A minibinder against phage tail protein X, one edit at a time

The target here was phage tail protein X from Pseudomonadota, possibly only one domain of the full protein. The binder was a minibinder of 90 residues. Each verdict on binding below, like each structure, was computed: it reflects how a structure prediction model judged the interface, and nothing was measured in a laboratory.

Target sequence: MSVARAPFPENGITHALQGDTVDLICARFYGRTDGVTEAVLDMNRGLASLGAVLPHGTPVTLPSPRELAPSKPKTINLWD
Starting design: SIIDIFLERYKKVLFKIGYKKLVKKGIVDDKDLSIVKKVVDNFARSMYDVFERLLKQGKLSKEIVDYLAKRHIRQFVYTVKENVREARAQ

Backbone model:
């Protein structure tokens, strides 16, 4: 199942599995982390303060894939 | 303990990469160091059970610890940014 994404929850909310991090949730539901991790954290204020690993069962609201920026091709950051 | 040794490595890698990135992005300066260290400690605390499970499975190593710290940089940077913003608003 490493390449298969989980179906989006009907109500837009998933619950963290034991040992979950936001990046794992992003990979599970969106297949990527770039541009998604920040969007999920923005939608779930306070989630980041829980540490890297979320407590089991933590509710996480998932932004719709339509609301996310598309995966970017490699670009040069202007301030790097 | 052996887990504590690996947690210290996690903290060092997270801080080394994360702090450099935070300074480069202009998110922190040397006055914010205590906030950065606090977030490092909080992230490490959340990893204890993960490292304990990896140890029991025979999978805990310097390589996996470095990988996890690097993987968590995006969340770490975000968390520090939010904590600095909140501290400056008070």
């Amino acid at each position: 199942m490493s390449v298969a994404r989980a179906p989006f929850p009907e109500n837009g909310i998933t619950h963290a599995l034991q040992g979950d991090t936001v990046d794992l949730i992003c990979a599970r539901f969106y297949g990527r982390t770039d541009g998604v991790t920040e969007a999920v954290l923005d939608m779930n204020r306070g989630l980041a303060s829980l540490g890297a690993v979320l407590p089991h069962g933590t509710p996480v609201t998932l932004p719709s894939p339509r609301e996310l920026a598309p995966s970017k091709p490699k670009t040069i950051n202007l301030w790097d | 303990s052996i887990i504590d040794i690996f947690l210290e490595r996690y903290k060092k890698v997270l801080f080394k990469i994360g702090y450099k990135k935070l300074v480069k992005k202009g998110i922190v300066d040397d006055k914010d160091l205590s906030i950065v260290k606090k977030v490092v400690d909080n992230f490490a605390r959340s990893m204890y059970d993960v490292f304990e499970r990896l140890l029991k499975q025979g999978k805990l190593s310097k390589e996996i610890v470095d990988y996890l710290a690097k993987r968590h940089i995006r969340q770490f940077v975000y968390t520090v940014k939010e904590n600095v913003r909140e501290a400056r608003a008070q």

The starting design laid two of its helices against the target. From helix 2 of the binder, N42, F43, S46 and V50 faced the target's stretch from S49 to V53, with N42 hydrogen-bonded to the backbone of S49 and S46 to the backbone of A52 and V53. Helix 3 of the binder ran across a more mixed surface. Near its start, R71 formed a salt bridge with the target's D23, H72 touched T21 and A52, and Q75 touched V22. R74 paired with the target's E38. Further along, Y78 lay on L41 and A48 and bonded to D42, T79 met A48, and E82 formed a salt bridge with R45. This starting design was the first baseline; each later design was compared with the best one so far.

The first edit was T79A, in the middle of the binder's helix 3. In the T79A variant, the predicted bond with the target was much stronger than in the baseline. T79 had packed on the target's A48 and hydrogen-bonded to its backbone; A79 kept the packing and gave up the bond. Nearby, Y78 gained a bond to the backbone of D42, E82 one to the backbone of G46, and N83 one to S49, while R71 lost its salt bridge with D23. Perhaps the smaller side chain let its neighbors settle better against the target. T79A became the new baseline.

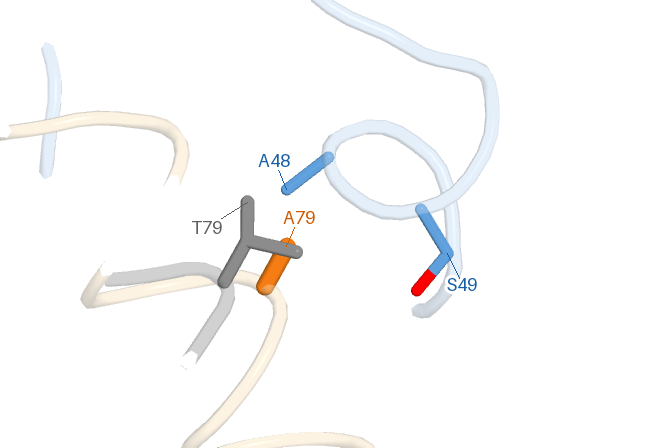
T79A on the binder, with the old side chain in gray, the new one in orange, and the target's A48 and S49 in blue. In every panel, a dashed line is a polar contact in that particular model; the discussion ignores those that don't recur across predictions.

Next came Y78W, one position earlier on helix 3. It would seem, from the prediction, that Y78W left affinity for the target higher. Y78 had packed on the target's L41, D42 and A48 and hydrogen-bonded to D42 and to the backbone of L41 and D42. W78 gave up those bonds and packed on E38, L41 and D42, while R71 regained its salt bridge with D23. A likely reason is that the larger aromatic surface made up for the lost bonds. The baseline now carried W78 as well as A79.

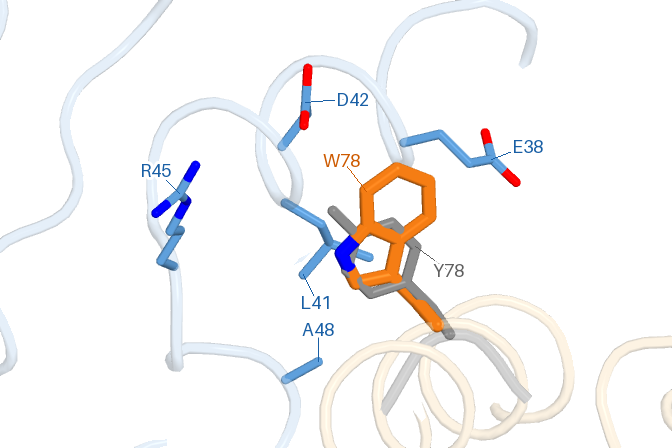
Y78W on the binder, shown with the target's E38, L41, D42, R45 and A48.

The next design, Q75L/E82N, changed two positions on helix 3. With Q75L/E82N, the overall complex was predicted to be far more loosely bound. In the baseline, Q75 had packed on the target's V22, and E82 had hydrogen-bonded to the backbone of G46. Neither new side chain was placed with confidence, so the contacts can't say what replaced those interactions. Both edits removed a polar or charged group, but the pair can't show which one mattered more. The baseline stayed as it was.

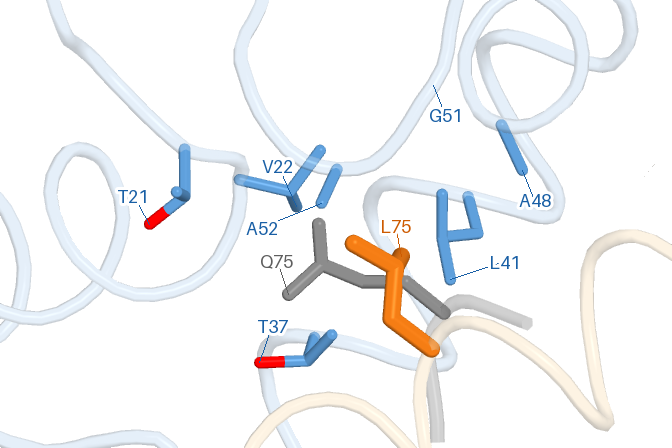
Q75L on the binder, shown with the target's T21, V22, T37, L41, A48, G51 and A52.

E82Y then changed position 82 by itself. E82Y was evaluated for its effect on binding to the target, and the computed call was strongly unfavorable. Y82 packed on the target's L41 and D42, but the bond from E82 to the backbone of G46 was gone. Elsewhere, Q75 picked up contacts with D23, R71 lost its salt bridge with that same residue, and W78 no longer packed on D42. The added ring apparently didn't make up for the lost acid, which had sat near the target's basic R45. The baseline was unchanged.

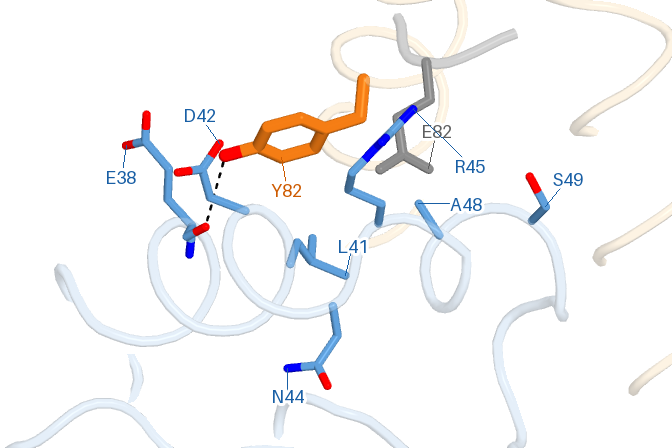
E82Y on the binder, shown with the target's E38, L41, D42, N44, R45, A48 and S49.

F43Y/R74K paired an edit on helix 2 with one on helix 3. Variant F43Y/R74K on the binder; predicted affinity increased relative to the baseline. Y43 still packed on the target's G51 and A52, now also touched A48, and added a hydrogen bond to the backbone of A48. R74 had bonded to T33 and paired with E38; K74 dropped the T33 bonds, kept the salt bridge and packed on T37 and E38. Q75 also gained contacts with L41, A48 and G51. The new hydroxyl at position 43 may have helped, but the two edits weren't separated. Both were carried into the baseline.

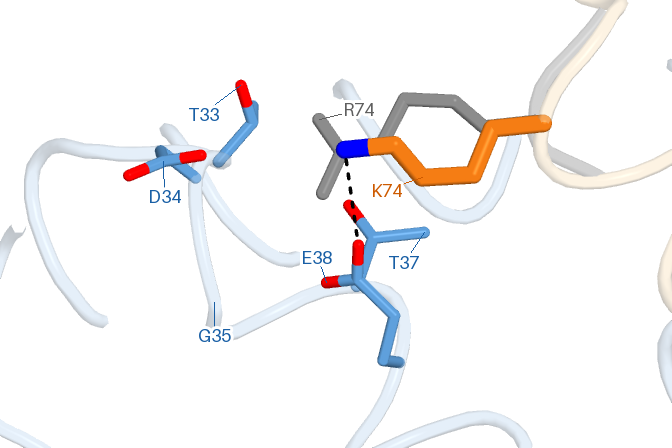
R74K on the binder, shown with the target's T33, D34, G35, T37 and E38.

Position 82 was changed again, this time to a basic residue. It was E82R that was being evaluated, and the resulting binder was predicted to be a far looser binder of the target than the baseline. R82 formed a salt bridge with the target's D42 but also sat close to R45, which carries the same charge. The bond to the backbone of G46 disappeared, K74 stopped packing on T37, and W78 stopped packing on A48. Repulsion between R82 and R45 probably offset some of what the new salt bridge offered. The baseline kept E82.

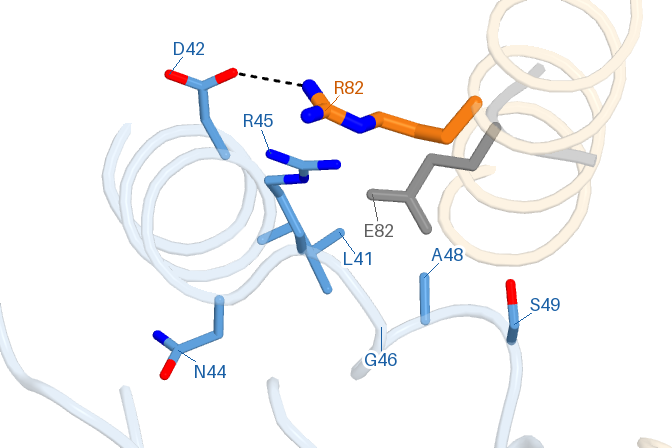
E82R on the binder, shown with the target's L41, D42, N44, R45, G46, A48 and S49.

W78N/E82Q changed two residues one helical turn apart. In the W78N/E82Q variant, the bond with the target was predicted to be far weaker than in the baseline. W78 had packed on the target's E38, L41, D42 and A48; N78 touched only E38. Q82 packed on L41 in place of E82's bond to the backbone of G46. Y43 lost its packing on A48, and R71 its salt bridge with D23. Replacing a large aromatic with a small polar side chain plausibly cost much of the packing, though the share due to E82Q is unknown. Neither edit was kept.

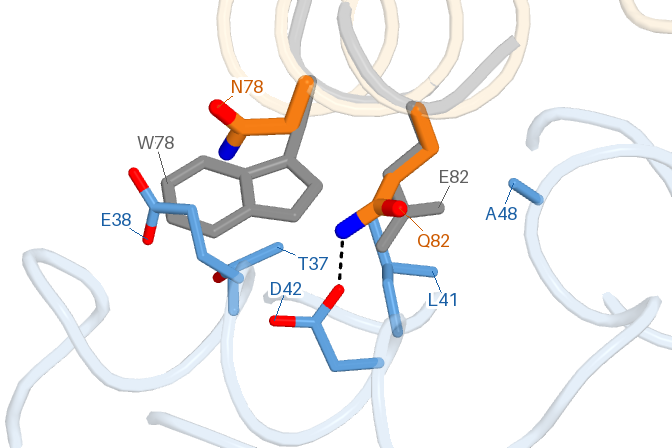
W78N/E82Q, with the old binder laid onto the new pose, shown with the target's T37, E38, L41, D42 and A48.

M47W/A79K put larger side chains on both helices. It would seem, by the model's reckoning, that M47W/A79K left affinity for the target much lower. M47, on helix 2, had made only glancing contact with the target's A52 and V53; W47 packed on both and on T21. K79 still packed on A48 and bonded to the backbone of L50 and G51. Yet N42 lost its bond to the backbone of S49, and Y43 its bond to and packing on A48. The added bulk may have disturbed the neighboring contacts, but the pair doesn't show which edit was responsible. The baseline stood.

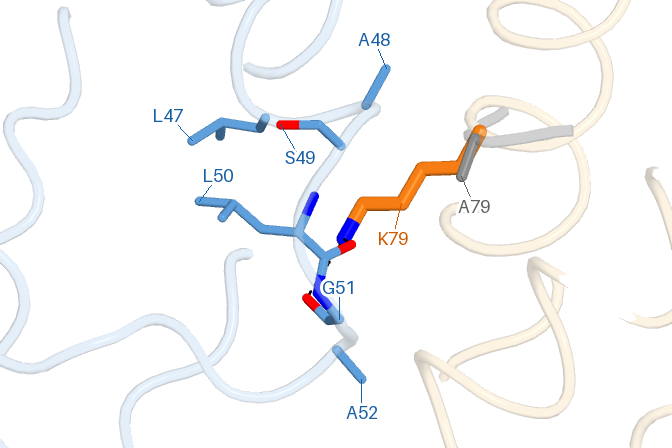
A79K on the binder, shown with the target's L47, A48, S49, L50, G51 and A52.

D49G/Q75M again joined helix 2 and helix 3. With D49G/Q75M, the overall complex seemed more tightly bound, according to the prediction. Position 49 had no steady contact with the target before or after. Q75 had packed on the target's V22, L41 and A48 and bonded to the backbone of G51; M75 packed on T21, V22 and D23 instead. R71 gained packing on L24, and K74 a salt bridge with D34. Methionine's flexible, greasy side chain may suit the surface around V22, although D49G was never tested separately. Both edits joined the baseline.

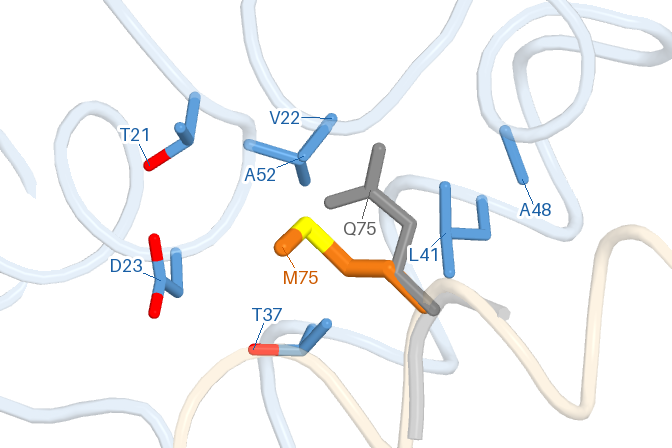
Q75M on the binder, shown with the target's T21, V22, D23, T37, L41, A48 and A52.

W78Y/A79T put back the residues that the starting design had at those two positions. W78Y/A79T was evaluated for its effect on binding to the target, and the predicted call was strongly unfavorable. W78 had packed on the target's E38, L41, D42 and A48, and A79 on A48. Neither replacement was placed with confidence, so there are no new contacts to compare. The result agrees in direction with the earlier edits Y78W and T79A, but can't be divided between the two positions. W78 and A79 stayed in the baseline.

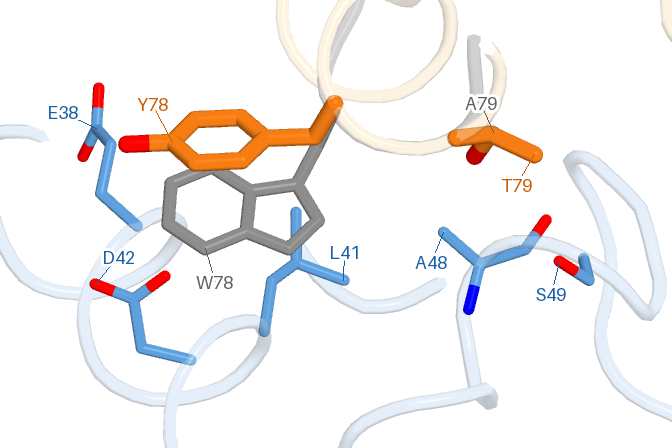
W78Y/A79T on the binder, shown with the target's E38, L41, D42, A48 and S49.

W78V tested position 78 by itself. Variant W78V on the binder; predicted affinity decreased sharply relative to the baseline. V78 still packed on the target's L41 and A48 but no longer reached E38 or D42, and R71 lost its packing on L24. Valine is greasy but much smaller than tryptophan, so the loss of size is a reasonable explanation. The baseline kept W78.

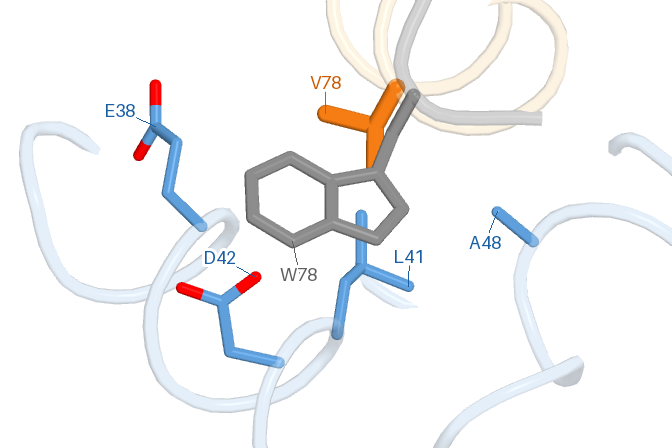
W78V on the binder, shown with the target's E38, L41, D42 and A48.

Y43N moved attention back to helix 2. It was Y43N that was being evaluated, and the resulting binder was predicted to be a far looser binder of the target than the baseline. Y43 had bonded to the backbone of the target's A48 and packed on G51 and A52. N43 packed on G51 and bonded to the backbone of A52. V50 and M75 gained some packing, but R71 lost its salt bridge with D23, and K74 the one with D34. Asparagine could still form a hydrogen bond, so the missing aromatic ring is the likelier cost. Y43 stayed.

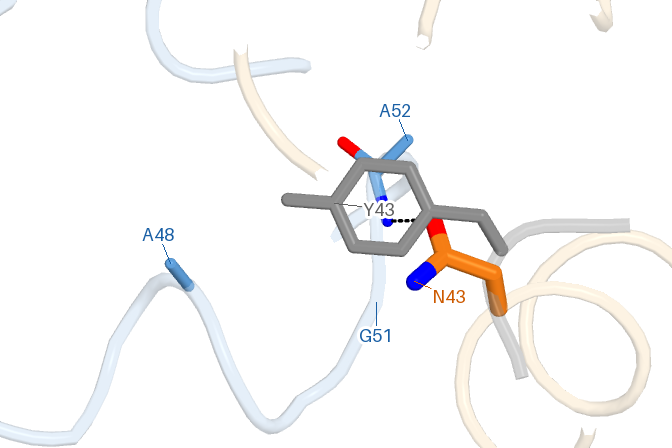
Y43N on the binder, shown with the target's A48, G51 and A52.

Y43S tried another small polar residue at the same place. In the Y43S variant, the bond with the target was predicted to be far weaker than in the baseline. S43 scarcely reached the target's G51, and the bond to the backbone of A48 was gone. S46, a turn further along, lost both its bond to the backbone of V53 and its packing there. Serine has a hydroxyl, as tyrosine does, but lacks the ring and the reach, which probably explains much of the drop. The baseline was untouched.

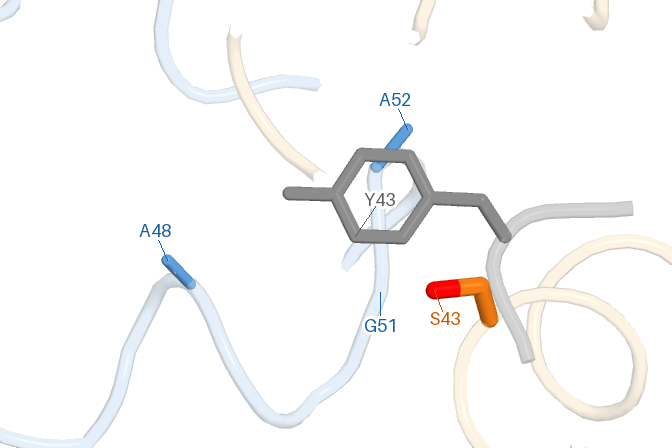
Y43S on the binder, shown with the target's A48, G51 and A52.

E82A trimmed position 82 to a methyl group. It would seem, on the computed evidence, that E82A left affinity for the target much lower. E82 had hydrogen-bonded to the backbone of the target's G46; A82 was not placed with confidence. Alanine can't make that side-chain bond and carries no charge to set against R45. With no other edit present, the predicted loss belongs to this position alone. The baseline kept E82.

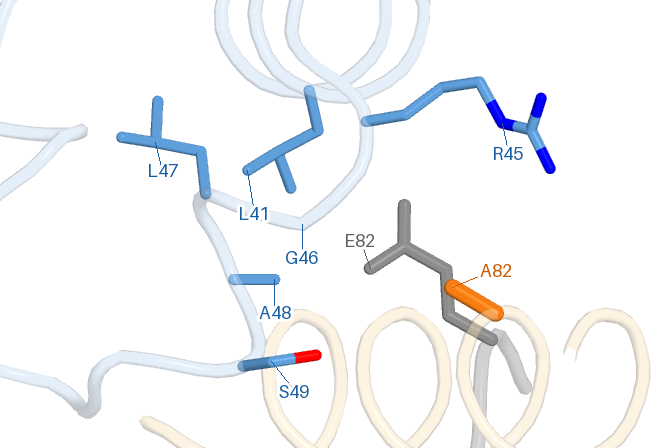
E82A on the binder, shown with the target's L41, R45, G46, L47, A48 and S49.

N42W changed the residue just before Y43. With N42W, the overall complex seemed about as tightly bound, by prediction. N42 had hydrogen-bonded to the backbone of the target's S49; W42 packed on S49 instead. The new packing may roughly have balanced the lost bond. With no predicted gain, the edit wasn't carried forward, and N42 remained in the baseline.

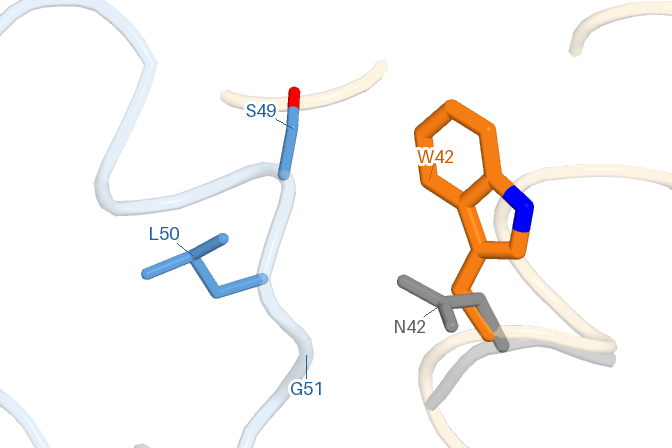
N42W on the binder, shown with the target's S49, L50 and G51.

E82Y came up a second time, now on a baseline that also had Y43, K74, G49 and M75. E82Y was evaluated for its effect on binding to the target, and the predicted call was strongly unfavorable. Y82 packed on the target's R45, whereas on the earlier baseline it had packed on L41 and D42. In both cases the bond to the backbone of G46 was lost. Tyrosine found something to touch each time, but it has no negative charge to offer R45. E82 stayed in place.

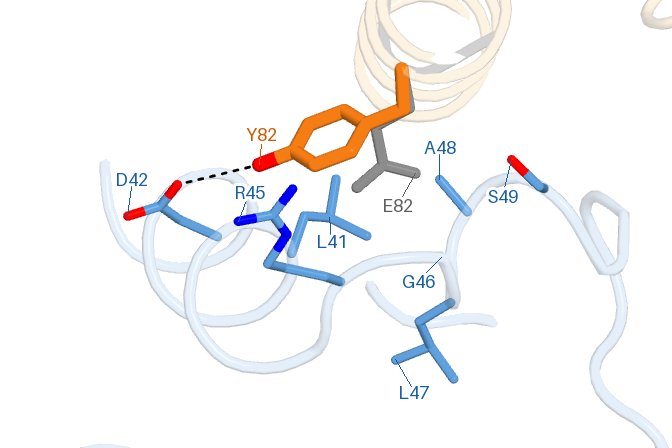
E82Y on the later baseline, shown with the target's L41, D42, R45, G46, L47, A48 and S49.

M75R placed a positive charge near the start of the helix 3 contact. Variant M75R on the binder; predicted affinity decreased relative to the baseline. M75 had packed on the target's T21, V22 and D23. R75 formed a salt bridge with D23 and packed on L41 and A48, but R71 lost its own salt bridge with D23, and K74 lost the one with D34. The new charge seems to have replaced an existing pairing more than it added one. The baseline kept M75.

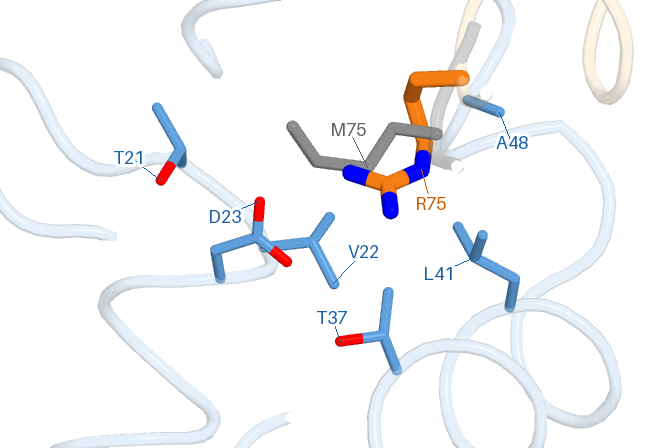
M75R on the binder, shown with the target's T21, V22, D23, T37, L41 and A48.

The overall best was therefore the design carrying F43Y, D49G, R74K, Q75M, Y78W and T79A, predicted to bind far more tightly than the starting design.

Final design: SIIDIFLERYKKVLFKIGYKKLVKKGIVDDKDLSIVKKVVDNYARSMYGVFERLLKQGKLSKEIVDYLAKRHIKMFVWAVKENVREARAQ

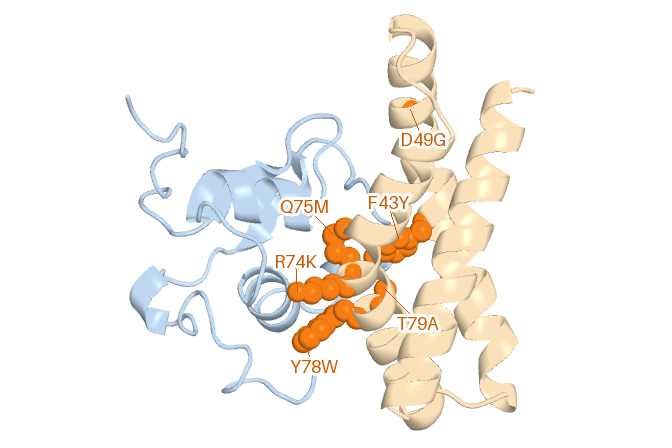
The whole final complex, with the target in pale blue, the binder in pale orange, and the side chains that differ from the start as orange spheres.

What does this target want from a binder? The predictions favor a large aromatic at position 78, lying over the target's E38, L41, D42 and A48. Tryptophan was preferred to tyrosine, and valine alone fell far short. Beside it, position 79 favors something small against A48: alanine was far better than threonine, and lysine fared badly, though only alongside M47W. Position 82 favors glutamate, near R45 and the backbone of G46. Every replacement there came out far worse, including tyrosine, arginine and alanine tested alone, so new packing or a different salt bridge is no safe substitute.

On helix 2, position 43 favors an aromatic that spans A48, G51 and A52. Small polar residues were poor replacements, while the gain from tyrosine over phenylalanine remains tied to R74K. Position 42 was more tolerant, with asparagine and tryptophan about equal. At position 75, methionine against T21, V22 and D23 is favored over arginine; its advantage over glutamine is less certain because it arrived with D49G. A basic residue at position 74 suits the acidic D34 and E38, though lysine and arginine were never compared alone. The broader advice from these predictions is to keep the aromatics at 43 and 78 and the acid at 82, to avoid bulk at 79, and to avoid adding a positive charge beside R45 or where D23 already has a partner.